Q: A tyrosine in a loop near the target's C-terminus sits amid the site this nanobody faces. The target is a bacterial cupin type-2 domain-containing protein.

Target: MEIIDSGHFRPAPDGSPHYAEHLSVPALSFGTYSLPAGSTDDQSPHLQDEVYVVTRGRARFTSGARTVDVAPGTSLFVPAREPHRFHDITEDLVALVLFAPAYSGVPGPADPDPADGLD

Starting nanobody: QVQLQESGGGLVQAGSSLRLACAATGSISDFRNIGWYRQAPGKQRGMVAIIDHHDGPYYADSVKGRFTISRDNAKNTVYLQMNSLKPEDTATYYCHAQPLKTTSLNADKNAYWGQGTQVTVSS

Folding the sequences together gives this model.
């Protein structure tokens, strides 16, 4: 058993979003994502399925073609490779993040277009 | 902090093989991922092959079956074995790494790059 200290609002010094990874095993990783009010979520798509659990703040969230409001208690499942972002962040946002399998850092396609697969 | 040094590029005939090496400062077992990108003149830099900490390797479709990525943790070195080389493989090849200890979910902000090594494949 590991006791994990998570869910703290720890923005980057320059006011940009900050990701803190707390646990990584082959099957999953777990971290905290901090997004200050008014910041831009510039995350890349990723190759893993993902769950966000919003614990603090208010924002909108877009994944694929769908946009929803988020607040403390909102949980979001994002399938692998799906582009998504928090935006219109009106209160400092904290989300717990689970990746399955563990976050690799290998970018997924940001804008998949069959023509981009050509040279 | 992190420094990546490529070697092994050169001019070869089509159908030949080359082996690229990327020597890293620090332990490569502590990288989230490490691997190779390439850029031909007039093209965007594209992923070639990556080994990640838990899973992989990952290959671009254009190199599957011809290129093999491997690592030697004791030497802090990642290799790209390039077989059956084609003129279209001509590019500058860059070693690319992201540390395990990252602070951003933007892949470009976590990256360290080598200086690049030229591979030229003549027909």
């Amino acid at each position: 058993m590991e006791i994990i200290d998570s869910g703290h609002f720890r923005p980057a010094p320059d006011g940009s979003p900050h990701y803190a990874e707390h646990l990584s095993v082959p099957a999953l990783s777990f971290g905290t994502y901090s997004l200050p009010a008014g910041s831009t979520d510039d995350q890349s798509p990723h190759l893993q399925d993902e769950v966000y659990v919003v614990t603090r703040g208010r924002a909108r969230f877009t994944s694929g073609a769908r946009t929803v409001d988020v607040a403390p208690g909102t949980s979001l499942f994002v399938p692998a490779r799906e582009p998504h972002r928090f935006h219109d962040i009106t209160e400092d946002l904290v989300a717990l993040v689970l990746f399955a399998p563990a976050y690799s850092g290998v970018p997924g396609p940001a804008d998949p277009d069959p023509a981009d697969g050509l040279d | 902090q992190v420094q990546l040094q490529e070697s092994g590029g050169g001019l070869v005939q089509a159908g030949s093989s080359l082996r690229l090496a990327c020597a890293a400062t620090g332990s490569i077992s502590d990288f989230r991922n490490i691997g190779w990108y390439r850029q031909a003149p007039g093209k965007q830099r594209g992923m070639v092959a990556i080994i990640d900490h838990h899973d992989g390797p990952y290959y671009a479709d254009s190199v599957k079956g011809r290129f093999t990525i491997s690592r030697d943790n004791a030497k802090n070195t990642v290799y790209l074995q390039m077989n059956s080389l084609k003129p279209e493989d001509t590019a500058t090849y860059y070693c690319h790494a992201q540390p395990l200890k990252t602070t951003s979910l933007n892949a470009d902000k976590n990256a360290y790059w080598g200086q690049g090594t030229q591979v030229t494949v003549s027909s």

How should I read what follows?

A: Every structure and binding effect here is predicted by computation, not measured. Numbering runs sequentially along each chain. Each trial changes the parent, meaning the best nanobody so far.

Q: Is Asn33Trp, in CDR1, likely to strengthen binding?

A: No, it is predicted to weaken it. Asn33 hydrogen-bonds to the target's Ser104 backbone and rests against its Val106. Tryptophan instead lies against target Ser104, Gly108 and Pro109, and the pose shifts, gaining CDR3 contacts but losing some in CDR2. The ring is probably too bulky for the original fit.

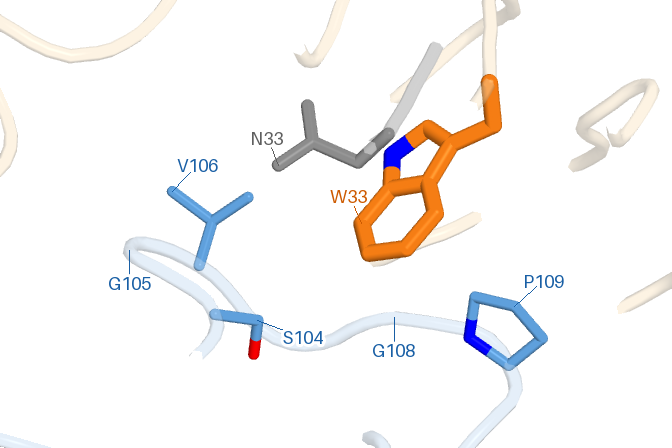
Asn33Trp, with the old side chain gray, the new one orange, and target residues including Ser104, Val106 and Pro109 blue. Throughout, dashed lines are the polar contacts of just the one model drawn; some don't hold up in repeat predictions, and the text doesn't count them.

Q: Would I regret ordering Ala107Ser, in CDR3?

A: Not really; predicted binding is about the same. Serine keeps the backbone hydrogen bond to target Ser44, adds one to the target's Gly105 backbone and touches its Pro107. The additions bring no clear benefit, so the parent stays.

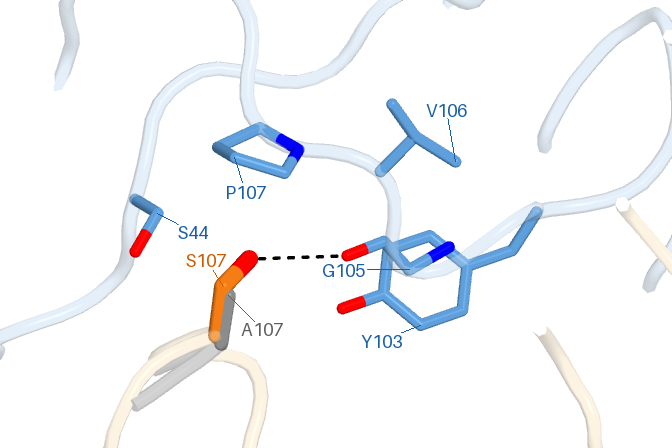
Ala107Ser beside target Ser44, Gly105 and Pro107.

Q: Does Arg32Gln, in CDR1, leave binding unchanged?

A: No, predicted binding falls sharply. Arg32 forms a salt bridge with target Glu21, hydrogen-bonds to the target's Tyr103 backbone and lies against its Tyr103 and Ser104. With the shorter, uncharged glutamine, no reliable bound arrangement emerges.

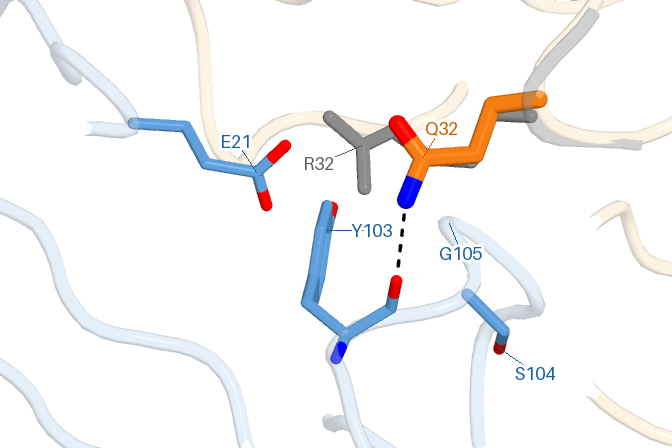
Arg32Gln with target Glu21, Tyr103 and Ser104.

Q: Does Arg32Ala leave binding intact?

A: No, it is expected to impair binding severely, and again the nanobody cannot be placed with confidence. A methyl group offers neither the salt bridge nor the hydrogen bond. Both replacements suggest that this position needs arginine's charge and reach.

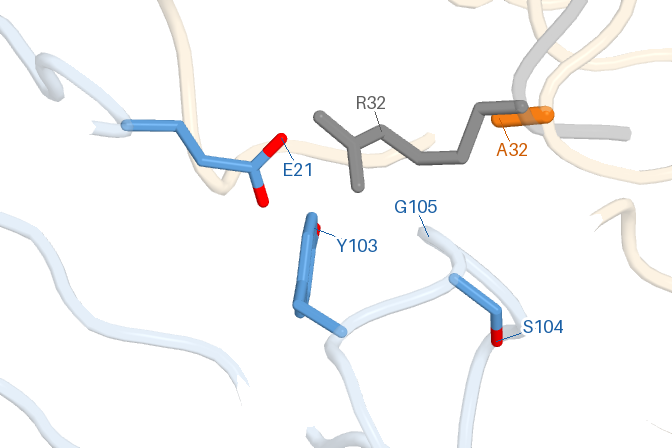
Arg32Ala with target Glu21, Tyr103 and Ser104.

Q: Does Ser104Tyr, in the binder's CDR3, help or hurt?

A: It hurts, by prediction. The serine only grazes target Tyr19 and Tyr103, and tyrosine adds merely glancing contact with target Ser16 and Pro17. Binder Lys43 gains contact with target Pro114, but binder Asn106 loses a hydrogen bond to target Asp42, which may account for the cost.

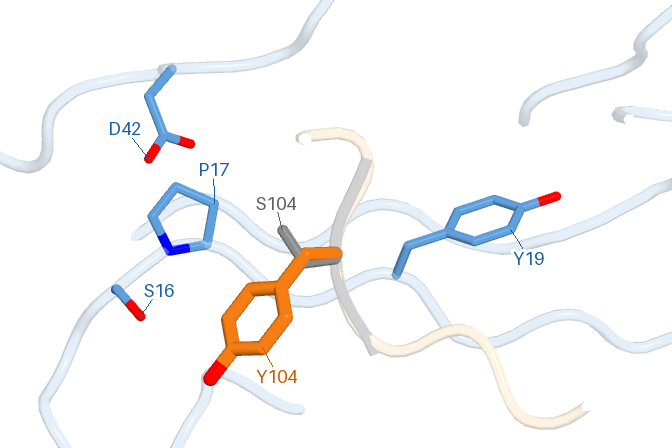
Ser104Tyr near target Ser16, Pro17, Tyr19 and Asp42.

Q: Is binding preserved with Thr102Ile, also in CDR3?

A: Preserved and improved, in the model. Threonine hardly reaches target Tyr19, whereas isoleucine settles against the target's Tyr19 and Tyr103. A larger, nonpolar side chain plausibly suits these aromatic neighbours better than a hydroxyl does. This variant becomes the parent.

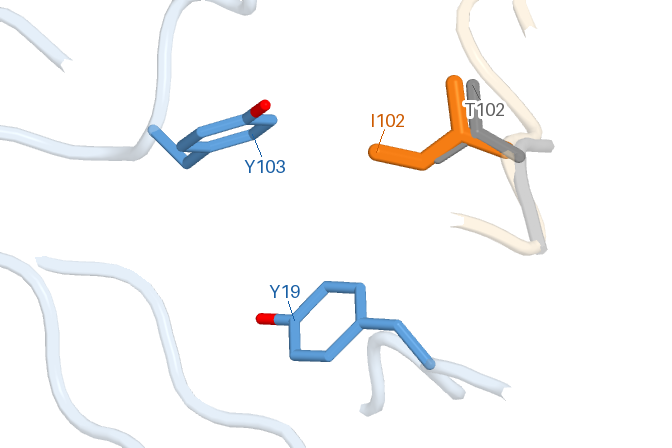
Thr102Ile with target Tyr19 and Tyr103.

Q: Is His54Leu, in CDR2, likely to strengthen binding?

A: No, weaker binding is predicted. His54 hydrogen-bonds to target Ser24 and sits against the target's Val25, Pro26 and Ala102. Leucine cannot form that bond and only brushes these residues, so a flat, polar side chain seems to fit better.

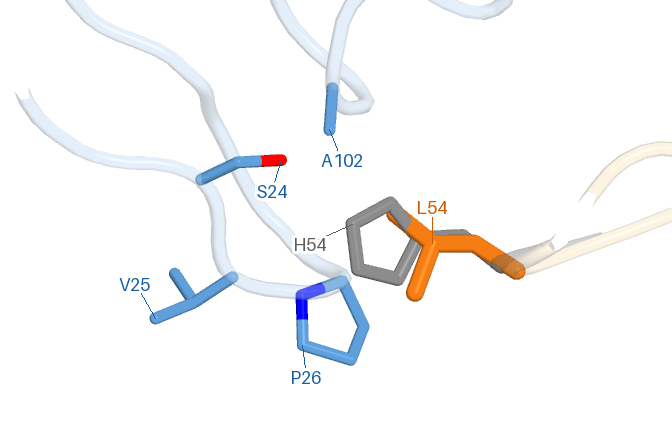
His54Leu beside target Ser24, Val25, Pro26 and Ala102.

Q: Is Asn106His, in CDR3, a change I'd regret ordering?

A: Probably; computed binding gets worse. Asn106 hydrogen-bonds to both the backbone and the side chain of target Asp42. Histidine stays in contact but makes neither bond, presumably because its ring cannot reproduce the amide's geometry.

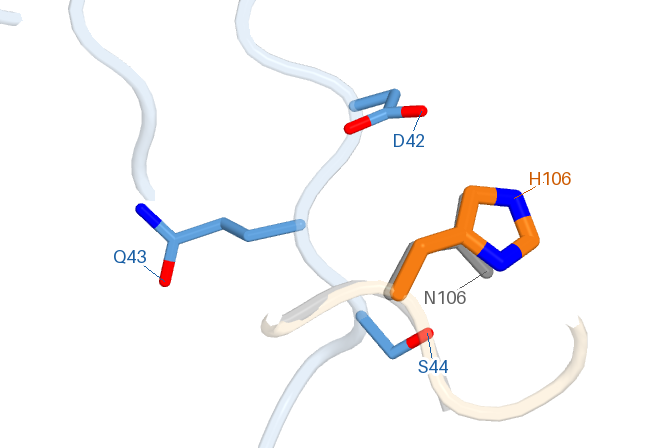
Asn106His with target Asp42, Gln43 and Ser44.

Q: Does Thr103Trp, in the same loop, leave binding unchanged?

A: No, modelled binding goes down. The main-chain hydrogen bond with target Tyr19 survives, but threonine's contact with target His18 disappears. The large ring finds no replacement partner and may be hard to accommodate.

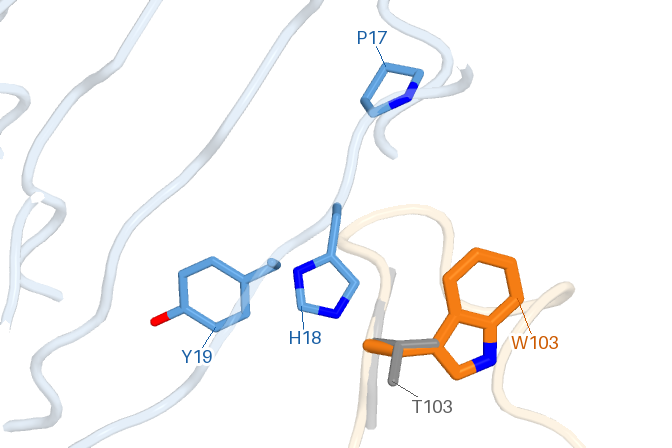
Thr103Trp near target Pro17, His18 and Tyr19.

Q: Does Pro57Leu, in CDR2, leave binding intact?

A: Yes, and it is predicted to improve it. Neither residue makes lasting contact with the target, so the effect looks indirect. Binder His53 gains a hydrogen bond to target Ser24, while binder His54 loses touch with target Ala102. Removing proline's backbone constraint may let the loop settle differently. The change joins Thr102Ile in the parent.

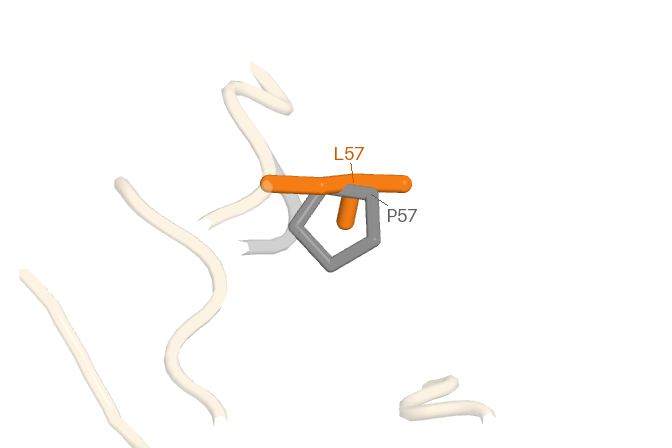
Pro57Leu, with no target residue near enough to draw.

Q: Does His54Tyr help or hurt?

A: Neither, as predicted here. Tyrosine keeps the hydrogen bond to target Ser24, adds bonds to the target's Ser24 and Val25 backbone, and reaches its Ala102. However, binder His53 loses its bond to Ser24 and binder Asp52 leaves target Ser104. Gains and losses may cancel, and histidine stays.

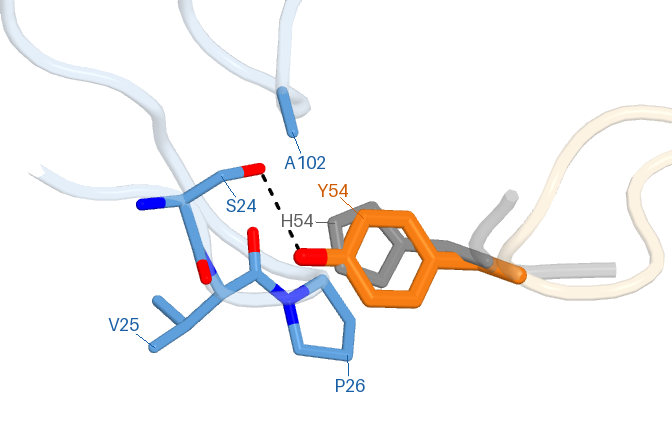
His54Tyr beside target Ser24, Val25, Pro26 and Ala102.

Q: Is binding preserved in the Asn106Tyr variant?

A: No, predicted binding is reduced. Like histidine, tyrosine touches target Asp42 without asparagine's hydrogen bonds. Binder Lys109 also loses its salt bridge to that aspartate, and a new contact between binder Tyr58 and target Ser104 apparently cannot compensate.

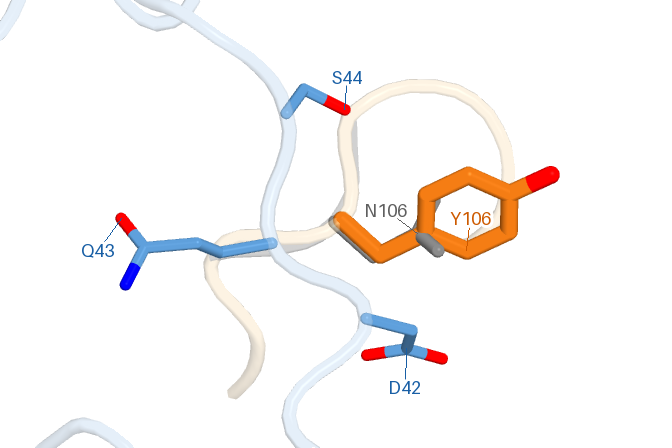
Asn106Tyr with target Asp42, Gln43 and Ser44.

Q: Is Thr103Ser likely to strengthen binding?

A: No, it is expected to be neutral, and the parent stands. Serine keeps the main-chain bond with target Tyr19 and loses contact with target His18, just as tryptophan does. That points to bulk, more than the lost contact, as tryptophan's problem.

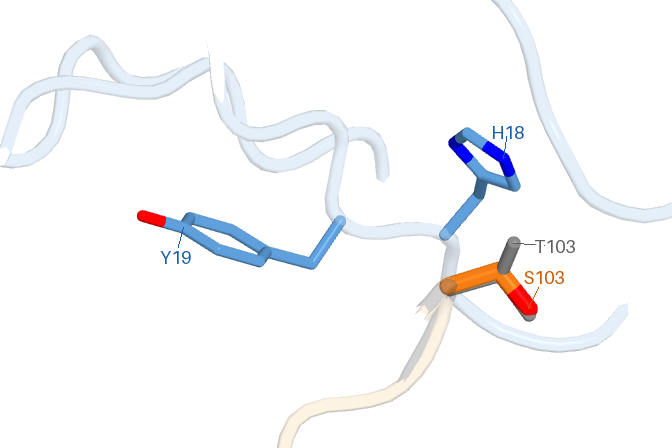
Thr103Ser near target His18 and Tyr19.

Q: Would I regret ordering Ala107Gly?

A: Not really; computed binding hardly moves, and alanine is retained. The hydrogen bond to target Ser44 comes from the binder's backbone, which probably explains why alanine, serine and glycine all serve.

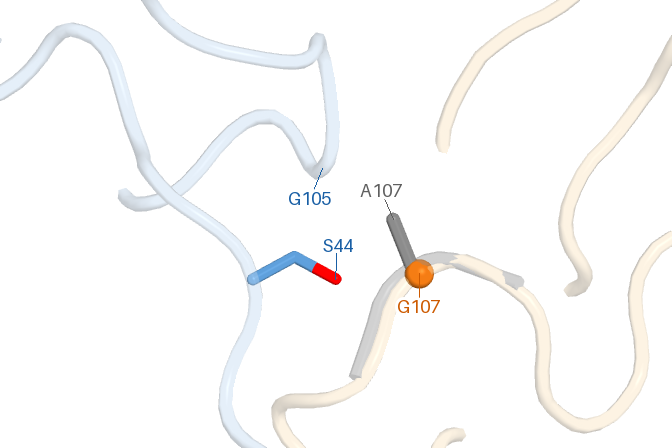
Ala107Gly beside target Ser44 and Gly105.

Q: Does Leu105Tyr, in CDR3, leave binding unchanged?

A: No, predicted binding drops. Leu105 nestles among target Tyr19, Tyr33, Gln43, Phe99 and Tyr103, with a main-chain bond to target Ser44. Tyrosine keeps all of this, so its own contacts don't explain the result. Binder Ile102 loses target Tyr19 while binder Tyr58 gains target Ser104; perhaps the larger, more polar ring crowds this aromatic pocket.

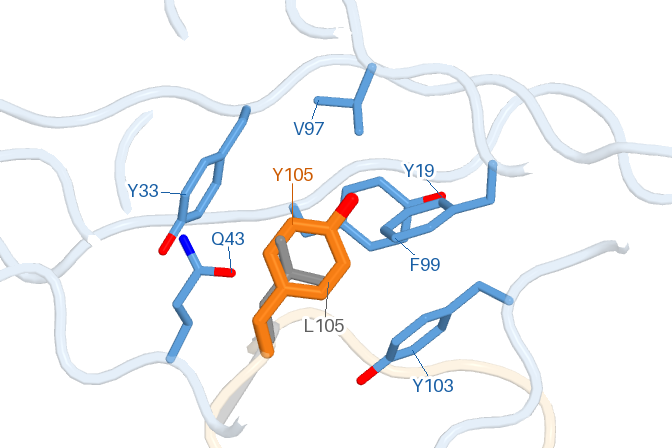
Leu105Tyr among target Tyr19, Tyr33, Phe99 and Tyr103.

Q: Does Lys101Asn, in CDR3, leave binding intact?

A: Yes, essentially untouched in the model. Neither side chain engages the target steadily. Binder Ile102 loses contact with target Tyr19 here too, so that loss alone need not be costly. The parent keeps its lysine.

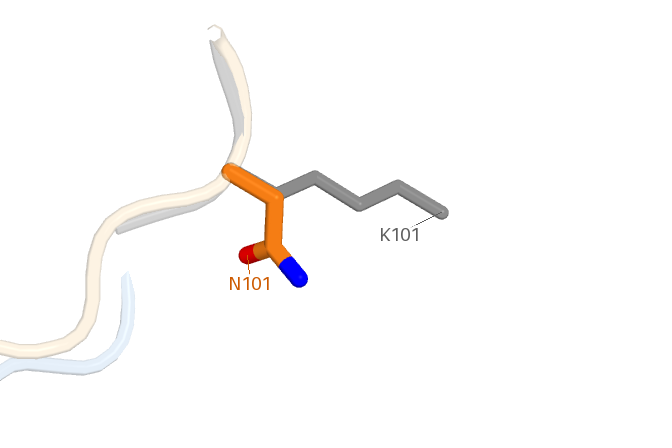
Lys101Asn, with no target residue close enough to show.

Q: Does Ser104Lys help or hurt?

A: Neither, according to the prediction. Where serine skims target Tyr19 and Asp42, lysine hydrogen-bonds to the target's Ser16 and Pro17 backbone. But the pose shifts: binder Leu105 loses target Gln43, and binder Asn106 loses its packing and a hydrogen bond with target Asp42. It looks like an even trade, and the change is not kept.

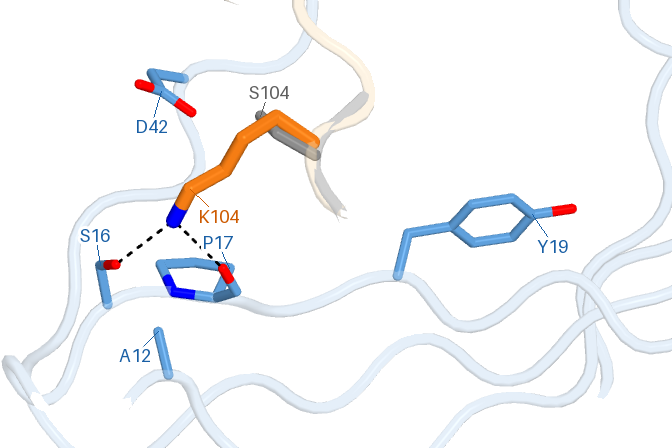
Ser104Lys near target Ser16, Pro17, Tyr19 and Asp42.

Q: Which design comes out best overall?

A: Pro57Leu/Thr102Ile, which is predicted to bind far better than the starting nanobody and has a confidently modelled interface.

Its sequence: QVQLQESGGGLVQAGSSLRLACAATGSISDFRNIGWYRQAPGKQRGMVAIIDHHDGLYYADSVKGRFTISRDNAKNTVYLQMNSLKPEDTATYYCHAQPLKITSLNADKNAYWGQGTQVTVSS

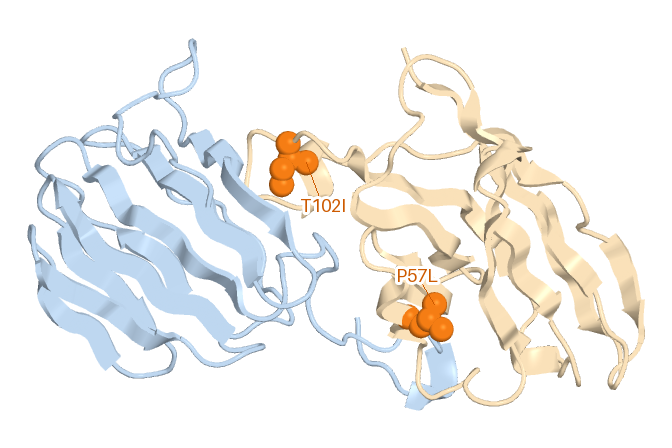
The whole final complex, with the target pale blue, the binder pale orange, and binder Leu57 and Ile102 as orange spheres.

Q: So what does this target want from a binder?

A: The predictions favor aliphatic side chains against its aromatic cluster: binder Leu105 in the pocket, and Ile102 against target Tyr19 and Tyr103. Around these they favor well-matched polar groups, above all binder Arg32 at target Glu21, along with binder Asn33 at the target's Ser104 backbone and binder Asn106 at target Asp42. In CDR2 they favor a hydrogen-bonding ring at position 54, histidine or tyrosine, facing target Ser24, and leucine over proline at 57. Binder positions 103 and 107 bond through their backbones and tolerate the small residues tried.

They argue against replacing binder Arg32, putting leucine at 54, or introducing bulky rings at 33 and at 103 through 106. Extra hydrogen bonds alone bring no assured gain in predicted binding, especially when existing contacts are lost in exchange.